The target was a GYD domain-containing protein from Bacteria candidate phyla.

Target sequence: MKKKNFVVLMKMTEKGLNVGKDTPKWIRKAIEDFKKMEGATLNGFYKVMGDNDFLALIEVDDDETALAFVMLLSSTGYVRTTTLKAFTLDQLDEAIDKIS

Starting antibody Fv, numbered sequentially along each chain: VH: QVQLVQSGAEVKKPGSSVKVSCKASGGSSKLYLLGWVRQAPGQGLEWVGSVLMLFGSPNYARKFQGRVTITADKSSNIAYMELTSLRFEDTAVYYCARTPFYQYEDGDTAGIGGMDVWGQGTTVTVSS VL: QSALTQPPSASGSPGQSVTISCTGTYNNIGYGDFVSWYQQHAGKVPKLMIFEVSKRPSGVPDRFSGSKSGNTASLTVSGLQAEDEADYYCSSLDPIDFVEVFGGGTKLTVL

Folding the sequences together gives this model.
């Protein structure tokens, strides 16, 4: 099956803000666990400015893996997530070709 | 209906090993912890460890670190708990139990449940 | 040795309320959200009664309720019935490392 791309936006909850200096440690553990999965690639992880606090770019073989990552992050109670399924421009080109 | 079915009772000698299996069936989600909890005769529940089924990542109680190995076969939905260097004190019923992850009603946050489905238990008797 | 302390026994008469305590630390009960309670009748497998401090699974009667204050979680059984006679265990799950600990158990007797 083809690789699937997701953008995961994360906003700290009040509980997450109260953890303070330990925030990077639990995020890094979640990233390490994700990287151990076969068929999973972390293409970027950023602290961002604006309404969100962190952004992850992930590439996975199936939607269940992306959902698992998102649920593991949000189940801590430290972040809320907004997840976007993303398509490269090449994937958009392929989709347009199927219409024609 | 999720069901957990464990392998049968075992009688073992001190110093040997036991491997108990737990097969999950009837569920669609693979995002859960499969935990191992033991109960010696007349005693309370004692957490041994767990595995996050999707990743195969084990977690162990400190007491069992070095003697227990918990593994998962994601394709078959079977988890295994192997306990080595058995002692008389390891005589117990060993349960597997499922801890699900779930999404809250707001859709933006998630939680971790309790052990909502239990296997029937596997009696391990360590005797000479 | 249990990381969560429960009284070894509790009792009540039919129709009364009984509360079973579960005392831990700030890190597991005080700050933690994933406190559960289990009922176990003699010779049976445990049954989940409460999760996430105060939530009931489907099929558990609302006379079972959970709460916490500080480092102590509580299970309250109201309208006590004979079938409530069982052992009760609390637990706490750490959502970061998935380590779980159980209390020592409380034997509830219905008089």
């Amino acid at each position: 099956m083809k690789k699937k791309n997701f953008v995961v936006l994360m906003k700290m909850t009040e509980k997450g803000l109260n953890v303070g200096k330990d925030t990077p440690k639990w995020i890094r553990k979640a990233i390490e666990d994700f990287k151990k999965m076969e068929g999973a690639t972390l293409n970027g992880f950023y602290k961002v400015m604006g309404d969100n606090d962190f952004l992850a770019l992930i590439e996975v073989d199936d939607d269940e893996t992306a959902l698992a990552f998102v649920m593991l992050l949000s189940s801590t109670g430290y972040v809320r997530t907004t997840t976007l399924k993303a398509f490269t421009l090449d994937q958009l080109d392929e989709a347009i070709d199927k219409i024609s | 209906q999720v069901q957990l079915v464990q392998s049968g009772a075992e009688v073992k000698k001190p110093g040997s090993s036991v491997k108990v299996s737990c097969k999950a069936s009837g569920g669609s989600s693979k995002l859960y912890l499969l935990g191992w909890v033991r109960q010696a005769p007349g005693q309370g529940l004692e957490w041994v460890g767990s595995v996050l089924m999707l990743f195969g990542s084990p977690n162990y109680a400190r007491k069992f670190q070095g003697r227990v190995t918990i593994t998962a076969d994601k394709s078959s939905n079977i988890a295994y708990m192997e306990l080595t260097s058995l002692r008389f004190e390891d005589t117990a019923v060993y349960y597997c139990a499922r801890t699900p992850f779930y999404q809250y009603e707001d859709g933006d946050t998630a939680g971790i449940g309790g052990m909502d489905v239990w296997g029937q238990g596997t009696t391990v008797t360590v005797s000479s | 040795q249990s990381a969560l302390t429960q009284p070894p026994s509790a009792s009540g008469s039919p129709g009364q309320s009984v509360t079973i305590s579960c005392t831990g630390t700030y890190n597991n009960i005080g700050y933690g959200d994933f406190v559960s309670w289990y009922q176990q009748h003699a010779g049976k497998v445990p049954k989940l009664m409460i999760f996430e401090v105060s939530k009931r699974p489907s099929g558990v009667p609302d006379r079972f309720s959970g709460s916490k204050s500080g480092n102590t979680a509580s299970l309250t059984v109201s309208g006590l019935q004979a079938e409530d006679e069982a052992d009760y265990y609390c637990s706490s799950l750490d959502p970061i490392d998935f380590v779980e600990v159980f209390g020592g158990g409380t034997k509830l007797t219905v008089l």

All structures, and all judgments of whether binding rose or fell, were computed rather than measured.

## Mutant 1

Heavy-chain G111A/I112P was combined with light-chain Y31N. Gly111 had grazed target Ser75 and Ile112 had packed against it, while Tyr31 had hydrogen-bonded to target Lys15 and rested on Lys15 and Val19. Taken together, the mutations appeared to disfavor predicted binding strongly. No reliable pose emerged to explain why, and the starting design remained the parent.

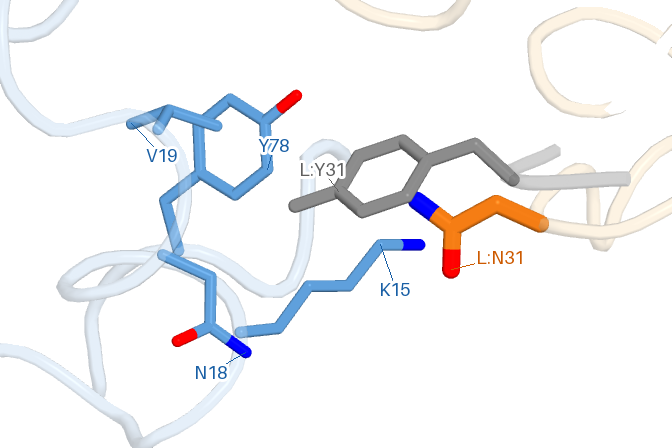
Light-chain Y31N beside target Lys15 and Val19, with the old side chain gray, the new one orange and the target blue. Only one of the repeated predictions is pictured each time, with dashes for its possible hydrogen bonds; the text goes by what most predictions agree on, which may be fewer bonds.

## Mutant 2

Light-chain Y31R replaced the same tyrosine alone. For this variant, the interface was predicted to bind better. Arg31 kept the backbone hydrogen bond to target Lys15 and formed a salt bridge with target Asp22, suggesting that a long, positive side chain suited this polar patch. The mutant became the parent.

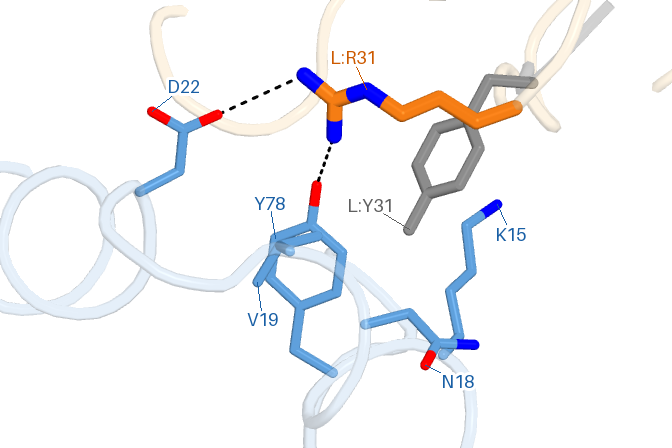
Light-chain Y31R with target Lys15, Val19, Asp22 and Tyr78.

## Mutant 3

Heavy-chain L54A/A110M accompanied light-chain F34P. Leu54 had contacted target Met37, Ala110 had nestled against target Met71, Ser74 and Ser75, and Phe34 had brushed Ser75. These mutations yielded a far looser predicted binder and were dropped. Without a dependable pose, the cause stayed unresolved.

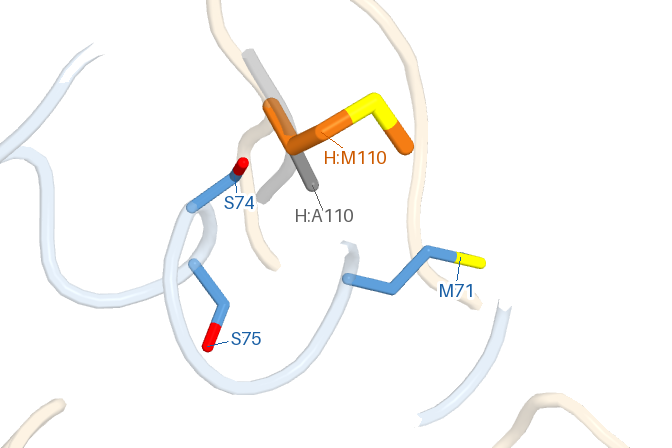
Heavy-chain A110M with target Met71, Ser74 and Ser75.

## Mutant 4

Heavy-chain L52F/I112W altered residues lying against target Asp33 and Ser75, respectively. The pair tended to worsen computed binding and was not kept. The complex could not be modelled confidently, though the larger aromatic side chains may have crowded the interface.

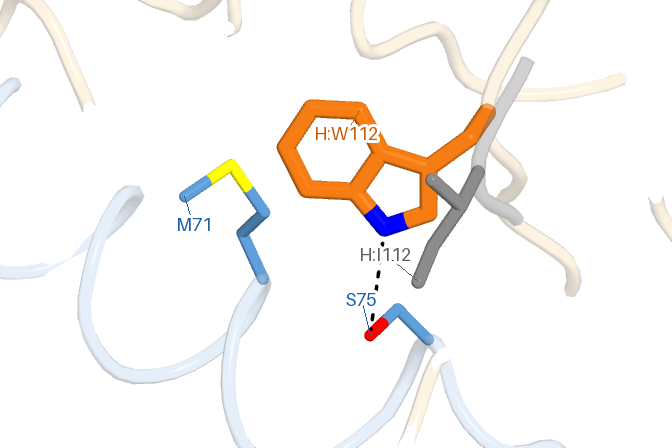
Heavy-chain I112W with target Met71 and Ser75.

## Mutant 5

Heavy-chain L31S changed a leucine that had packed on target Ala68 and Met71. Predicted binding was greatly diminished by it, and the parent stood. No convincing pose was found, but a small, polar serine probably could not cover this nonpolar helical surface.

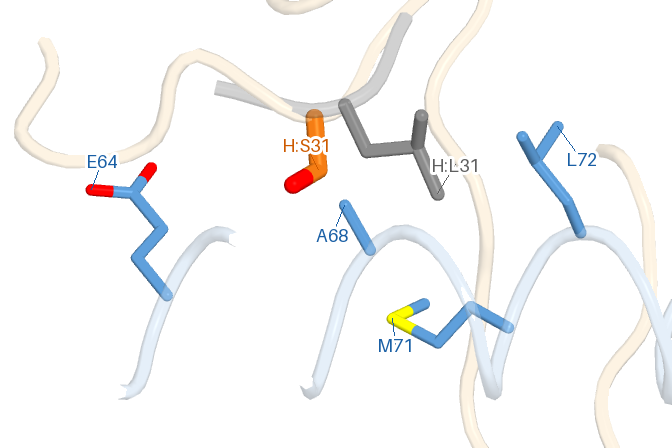
Heavy-chain L31S with target Ala68, Met71 and Leu72.

## Mutant 6

Heavy-chain F55P replaced a CDR-H2 ring that had touched target Asp33, Phe34, Met37 and Leu72. On its own, it appeared to favor predicted binding strongly, giving a new parent. Pro55 lay against target Asp33, Lys36 and Met37, while heavy-chain Leu31 shifted from target Met71 to Leu72. Contacts alone did not explain the gain; proline may have steadied the loop or fitted more easily against the helix.

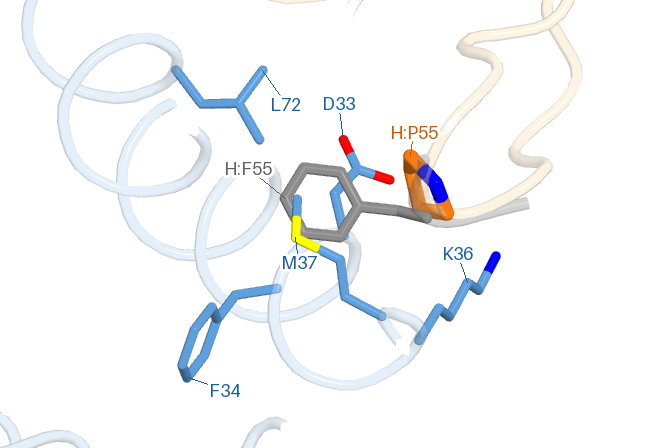
Heavy-chain F55P with target Asp33, Phe34, Lys36, Met37 and Leu72.

## Mutant 7

Heavy-chain P55F/Q103L changed that proline, on target Asp33, Lys36 and Met37, and a glutamine that had skimmed target Leu67 and Met71. The interface was predicted to bind far worse, so both mutations were discarded. Phe55 regained its earlier contacts and Leu103 packed on target Met71. Undoing F55P could have accounted for the decline, leaving the effect of Q103L unknown.

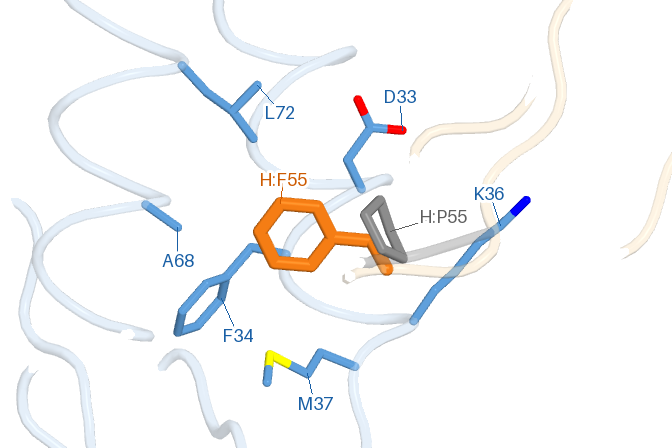
Heavy-chain P55F with target Asp33, Phe34, Lys36, Met37 and Leu72.

## Mutant 8

Heavy-chain F101L altered a CDR-H3 residue seated on target Leu72 and Ser75. Applied to the parent, it yielded a much looser predicted binder and was set aside. Leu101 scarcely reached either residue, and the salt bridge from heavy-chain Asp106 to target Arg80 disappeared. The site apparently needed the ring's reach as well as its hydrophobicity.

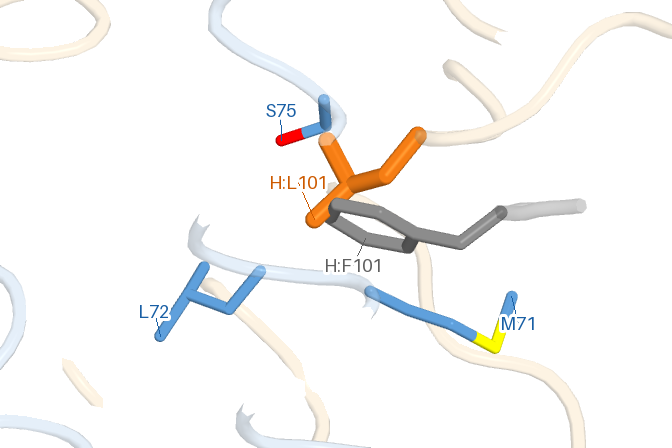
Heavy-chain F101L with target Met71, Leu72 and Ser75.

## Mutant 9

In heavy-chain D108L/I112A, the original aspartate had packed on target Arg80 and hydrogen-bonded through its backbone to Thr81, and the isoleucine had covered target Ser75. The pair tended to worsen computed binding severely and was not retained. No trustworthy pose resulted. Either a nonpolar residue beside the polar strand or lost packing on Ser75 might have been responsible.

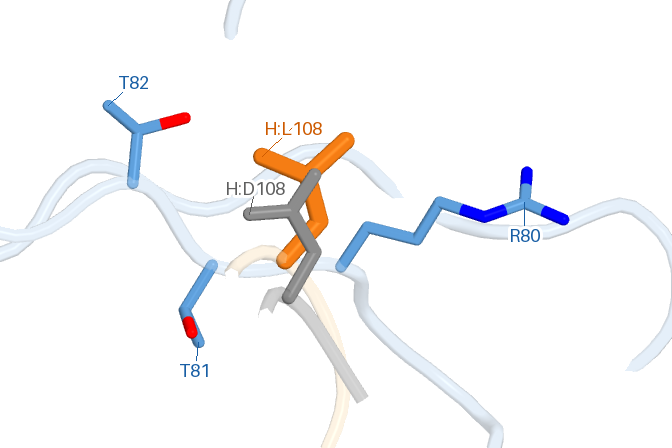
Heavy-chain D108L with target Arg80, Thr81 and Thr82.

## Mutant 10

Heavy-chain F101V was paired with light-chain D33G, replacing the ring on target Leu72 and Ser75 and an aspartate salt-bridged to target Lys15. Predicted binding was diminished, and the parent was unchanged. Val101 packed on target Met71 instead, and Gly33 made no lasting contact. Both the smaller hydrophobe and the missing charge were plausible causes.

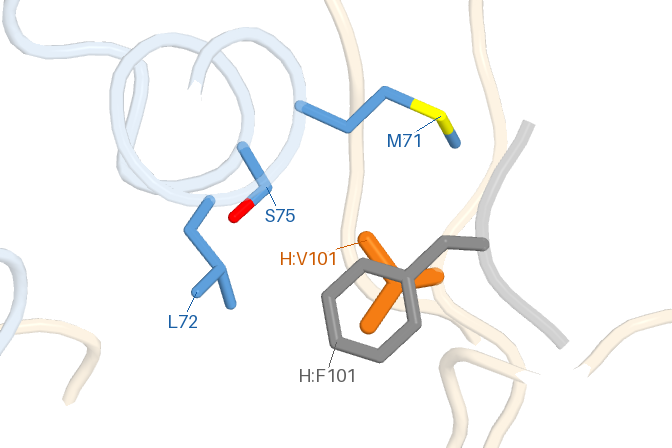
Heavy-chain F101V with target Met71, Leu72 and Ser75.

## Mutant 11

Light-chain D33W/P95N changed the partner of target Lys15 and a proline resting on target Thr76. Together they appeared to disfavor predicted binding heavily and were abandoned. Tryptophan could not have preserved the salt bridge, but the uncertain pose left the loss unassigned.

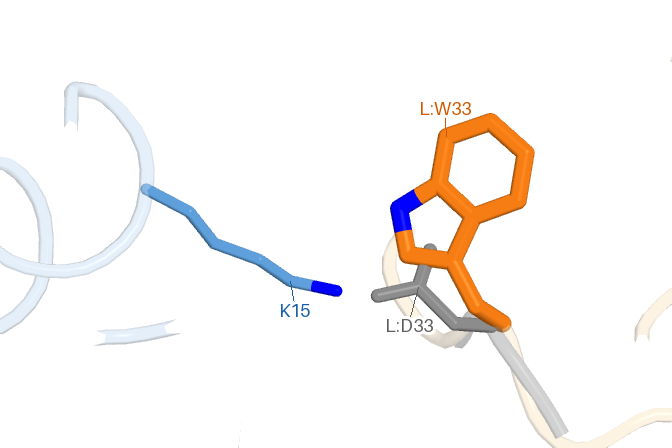
Light-chain D33W near target Lys15, with the variant laid onto the parent's pose.

## Mutant 12

Heavy-chain L54F joined light-chain D33P/P95V, at positions contacting target Met37, Lys15 and Thr76, respectively. For this variant, the interface was predicted to bind much worse, and the parent stayed. There was no credible pose, although the charge facing Lys15 had again been removed.

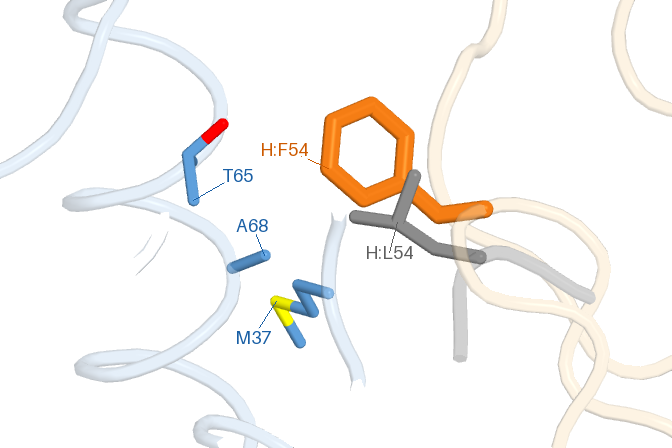
Heavy-chain L54F with target Met37, Thr65 and Ala68.

## Mutant 13

Heavy-chain L31Y/A110S came with light-chain I96Y. Leu31 had touched target Ala68 and Leu72; Ala110, target Met71, Ser74 and Ser75; and Ile96, target Trp26 and Tyr78. The set yielded a far looser predicted binder and was rejected.

Tyr31 hydrogen-bonded to the backbone of target Glu64, Ser110 bonded to target Ser74, and Tyr96 extended to target Asp22. However, light-chain Arg31 lost its hydrogen bonds to target Lys15 and Tyr78. The new contacts may have displaced more useful ones.

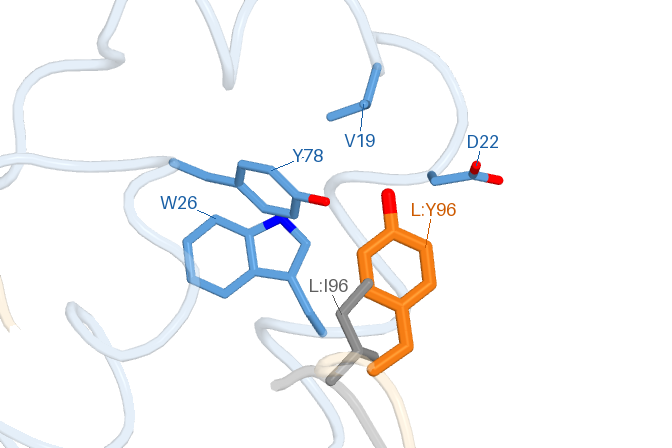
Light-chain I96Y with target Val19, Asp22, Trp26 and Tyr78.

## Mutant 14

Heavy-chain I112F alone replaced the isoleucine on target Ser75. It tended to worsen computed binding sharply and was not carried forward. Phe112 still packed on Ser75, so the contacts explained little. Since every mutant at this position had fared worse, isoleucine's shape may have mattered.

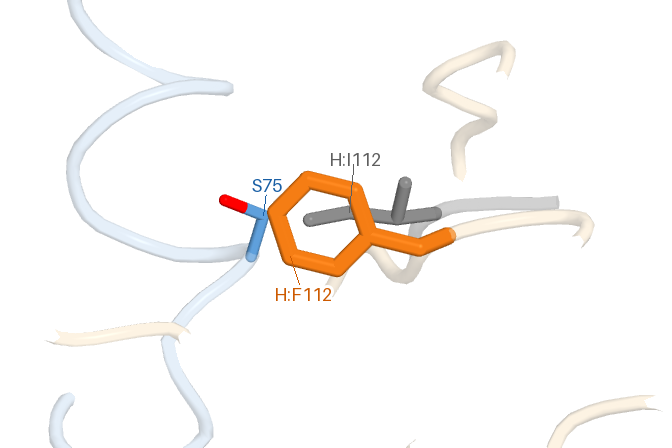
Heavy-chain I112F with target Ser75.

## Mutant 15

Heavy-chain T109G and light-chain I96S replaced residues lying on target Arg80 and on target Trp26 and Tyr78, respectively. Predicted binding was enhanced, and this mutant became the parent. Gly109 made no steady contact, Ser96 kept Trp26, and light-chain Pro95 took up Tyr78. Heavy-chain Asn59 gained a hydrogen bond to target Lys29, although CDR-H3 lost bonds to target Arg80 and Thr81. The smaller side chains perhaps let the loops resettle, but neither could be credited separately.

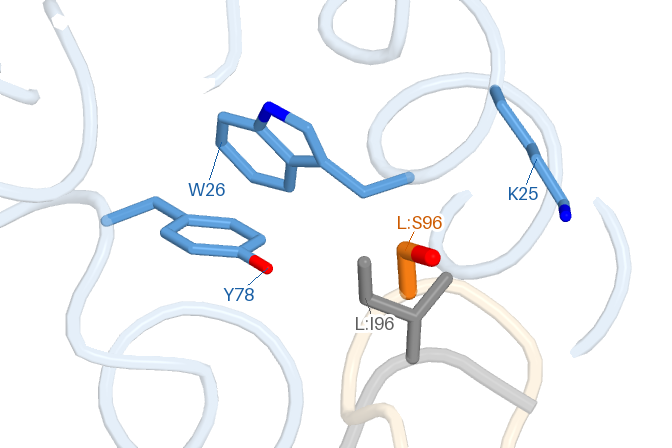
Light-chain I96S with target Lys25, Trp26 and Tyr78.

## Mutant 16

Heavy-chain L54W/G107I/G109S changed the leucine on target Met37 and two glycines without stable target contacts. Taken together, the mutations appeared to favor predicted binding and were kept.

Trp54 spread across target Met37, Glu64, Thr65 and Ala68. Ile107 packed on target Leu67, Val70 and Met71 and made a backbone hydrogen bond to Ser74, which Ser109 only grazed. Heavy-chain Lys30 also gained a salt bridge to target Glu64. Broader coverage of the helix was the likely benefit, though no mutation was isolated.

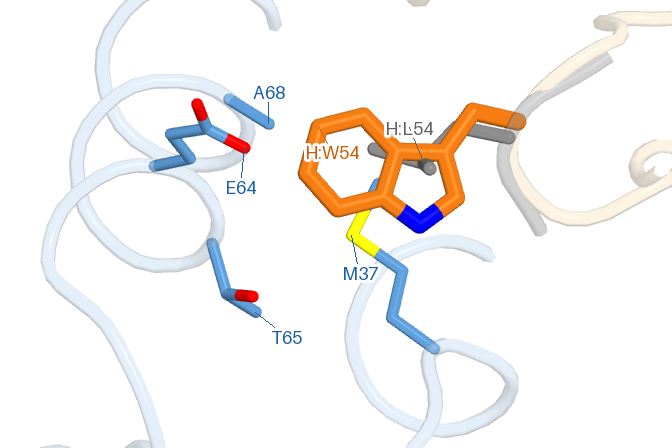
Heavy-chain L54W with target Met37, Glu64, Thr65 and Ala68.

## The resulting design

Mutant 16 was the best overall, with a confidently modelled interface and far better predicted binding than the start. It carried heavy-chain L54W/F55P/G107I/T109S and light-chain Y31R/I96S.

Final sequence: VH: QVQLVQSGAEVKKPGSSVKVSCKASGGSSKLYLLGWVRQAPGQGLEWVGSVLMWPGSPNYARKFQGRVTITADKSSNIAYMELTSLRFEDTAVYYCARTPFYQYEDIDSAGIGGMDVWGQGTTVTVSS VL: QSALTQPPSASGSPGQSVTISCTGTYNNIGRGDFVSWYQQHAGKVPKLMIFEVSKRPSGVPDRFSGSKSGNTASLTVSGLQAEDEADYYCSSLDPSDFVEVFGGGTKLTVL

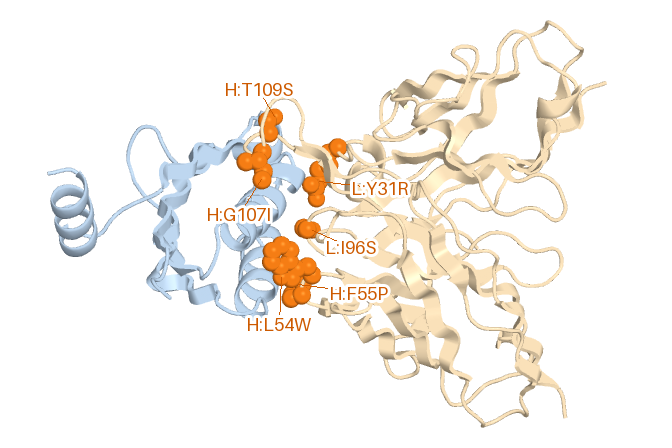
The final complex, with the target pale blue, the binder pale orange and side chains that differ from the start as orange spheres.

The predictions favored nonpolar coverage of the target helix from Glu64 to Thr76. Heavy-chain Leu31, Phe101 and Ile112 appeared central, since a single replacement of each was costly, and compact Pro55 was preferred to phenylalanine beside target Met37. Trp54 and Ile107 extended this surface, though they were supported only as part of a set.

Around that core, the predictions favored polar partners. Light-chain Arg31 bonded to target Lys15 and, in the final model, Tyr78 rather than Asp22. Light-chain Asp33 paired with target Lys15, and heavy-chain Asp108 bonded to target Thr81 and Thr83; both acids were replaced only in combinations, always with poorer results.

The changes to avoid were a small polar residue at heavy-chain 31, a smaller hydrophobe at heavy-chain 101, an aromatic ring at heavy-chain 112 and, less certainly, loss of the negative charge facing target Lys15.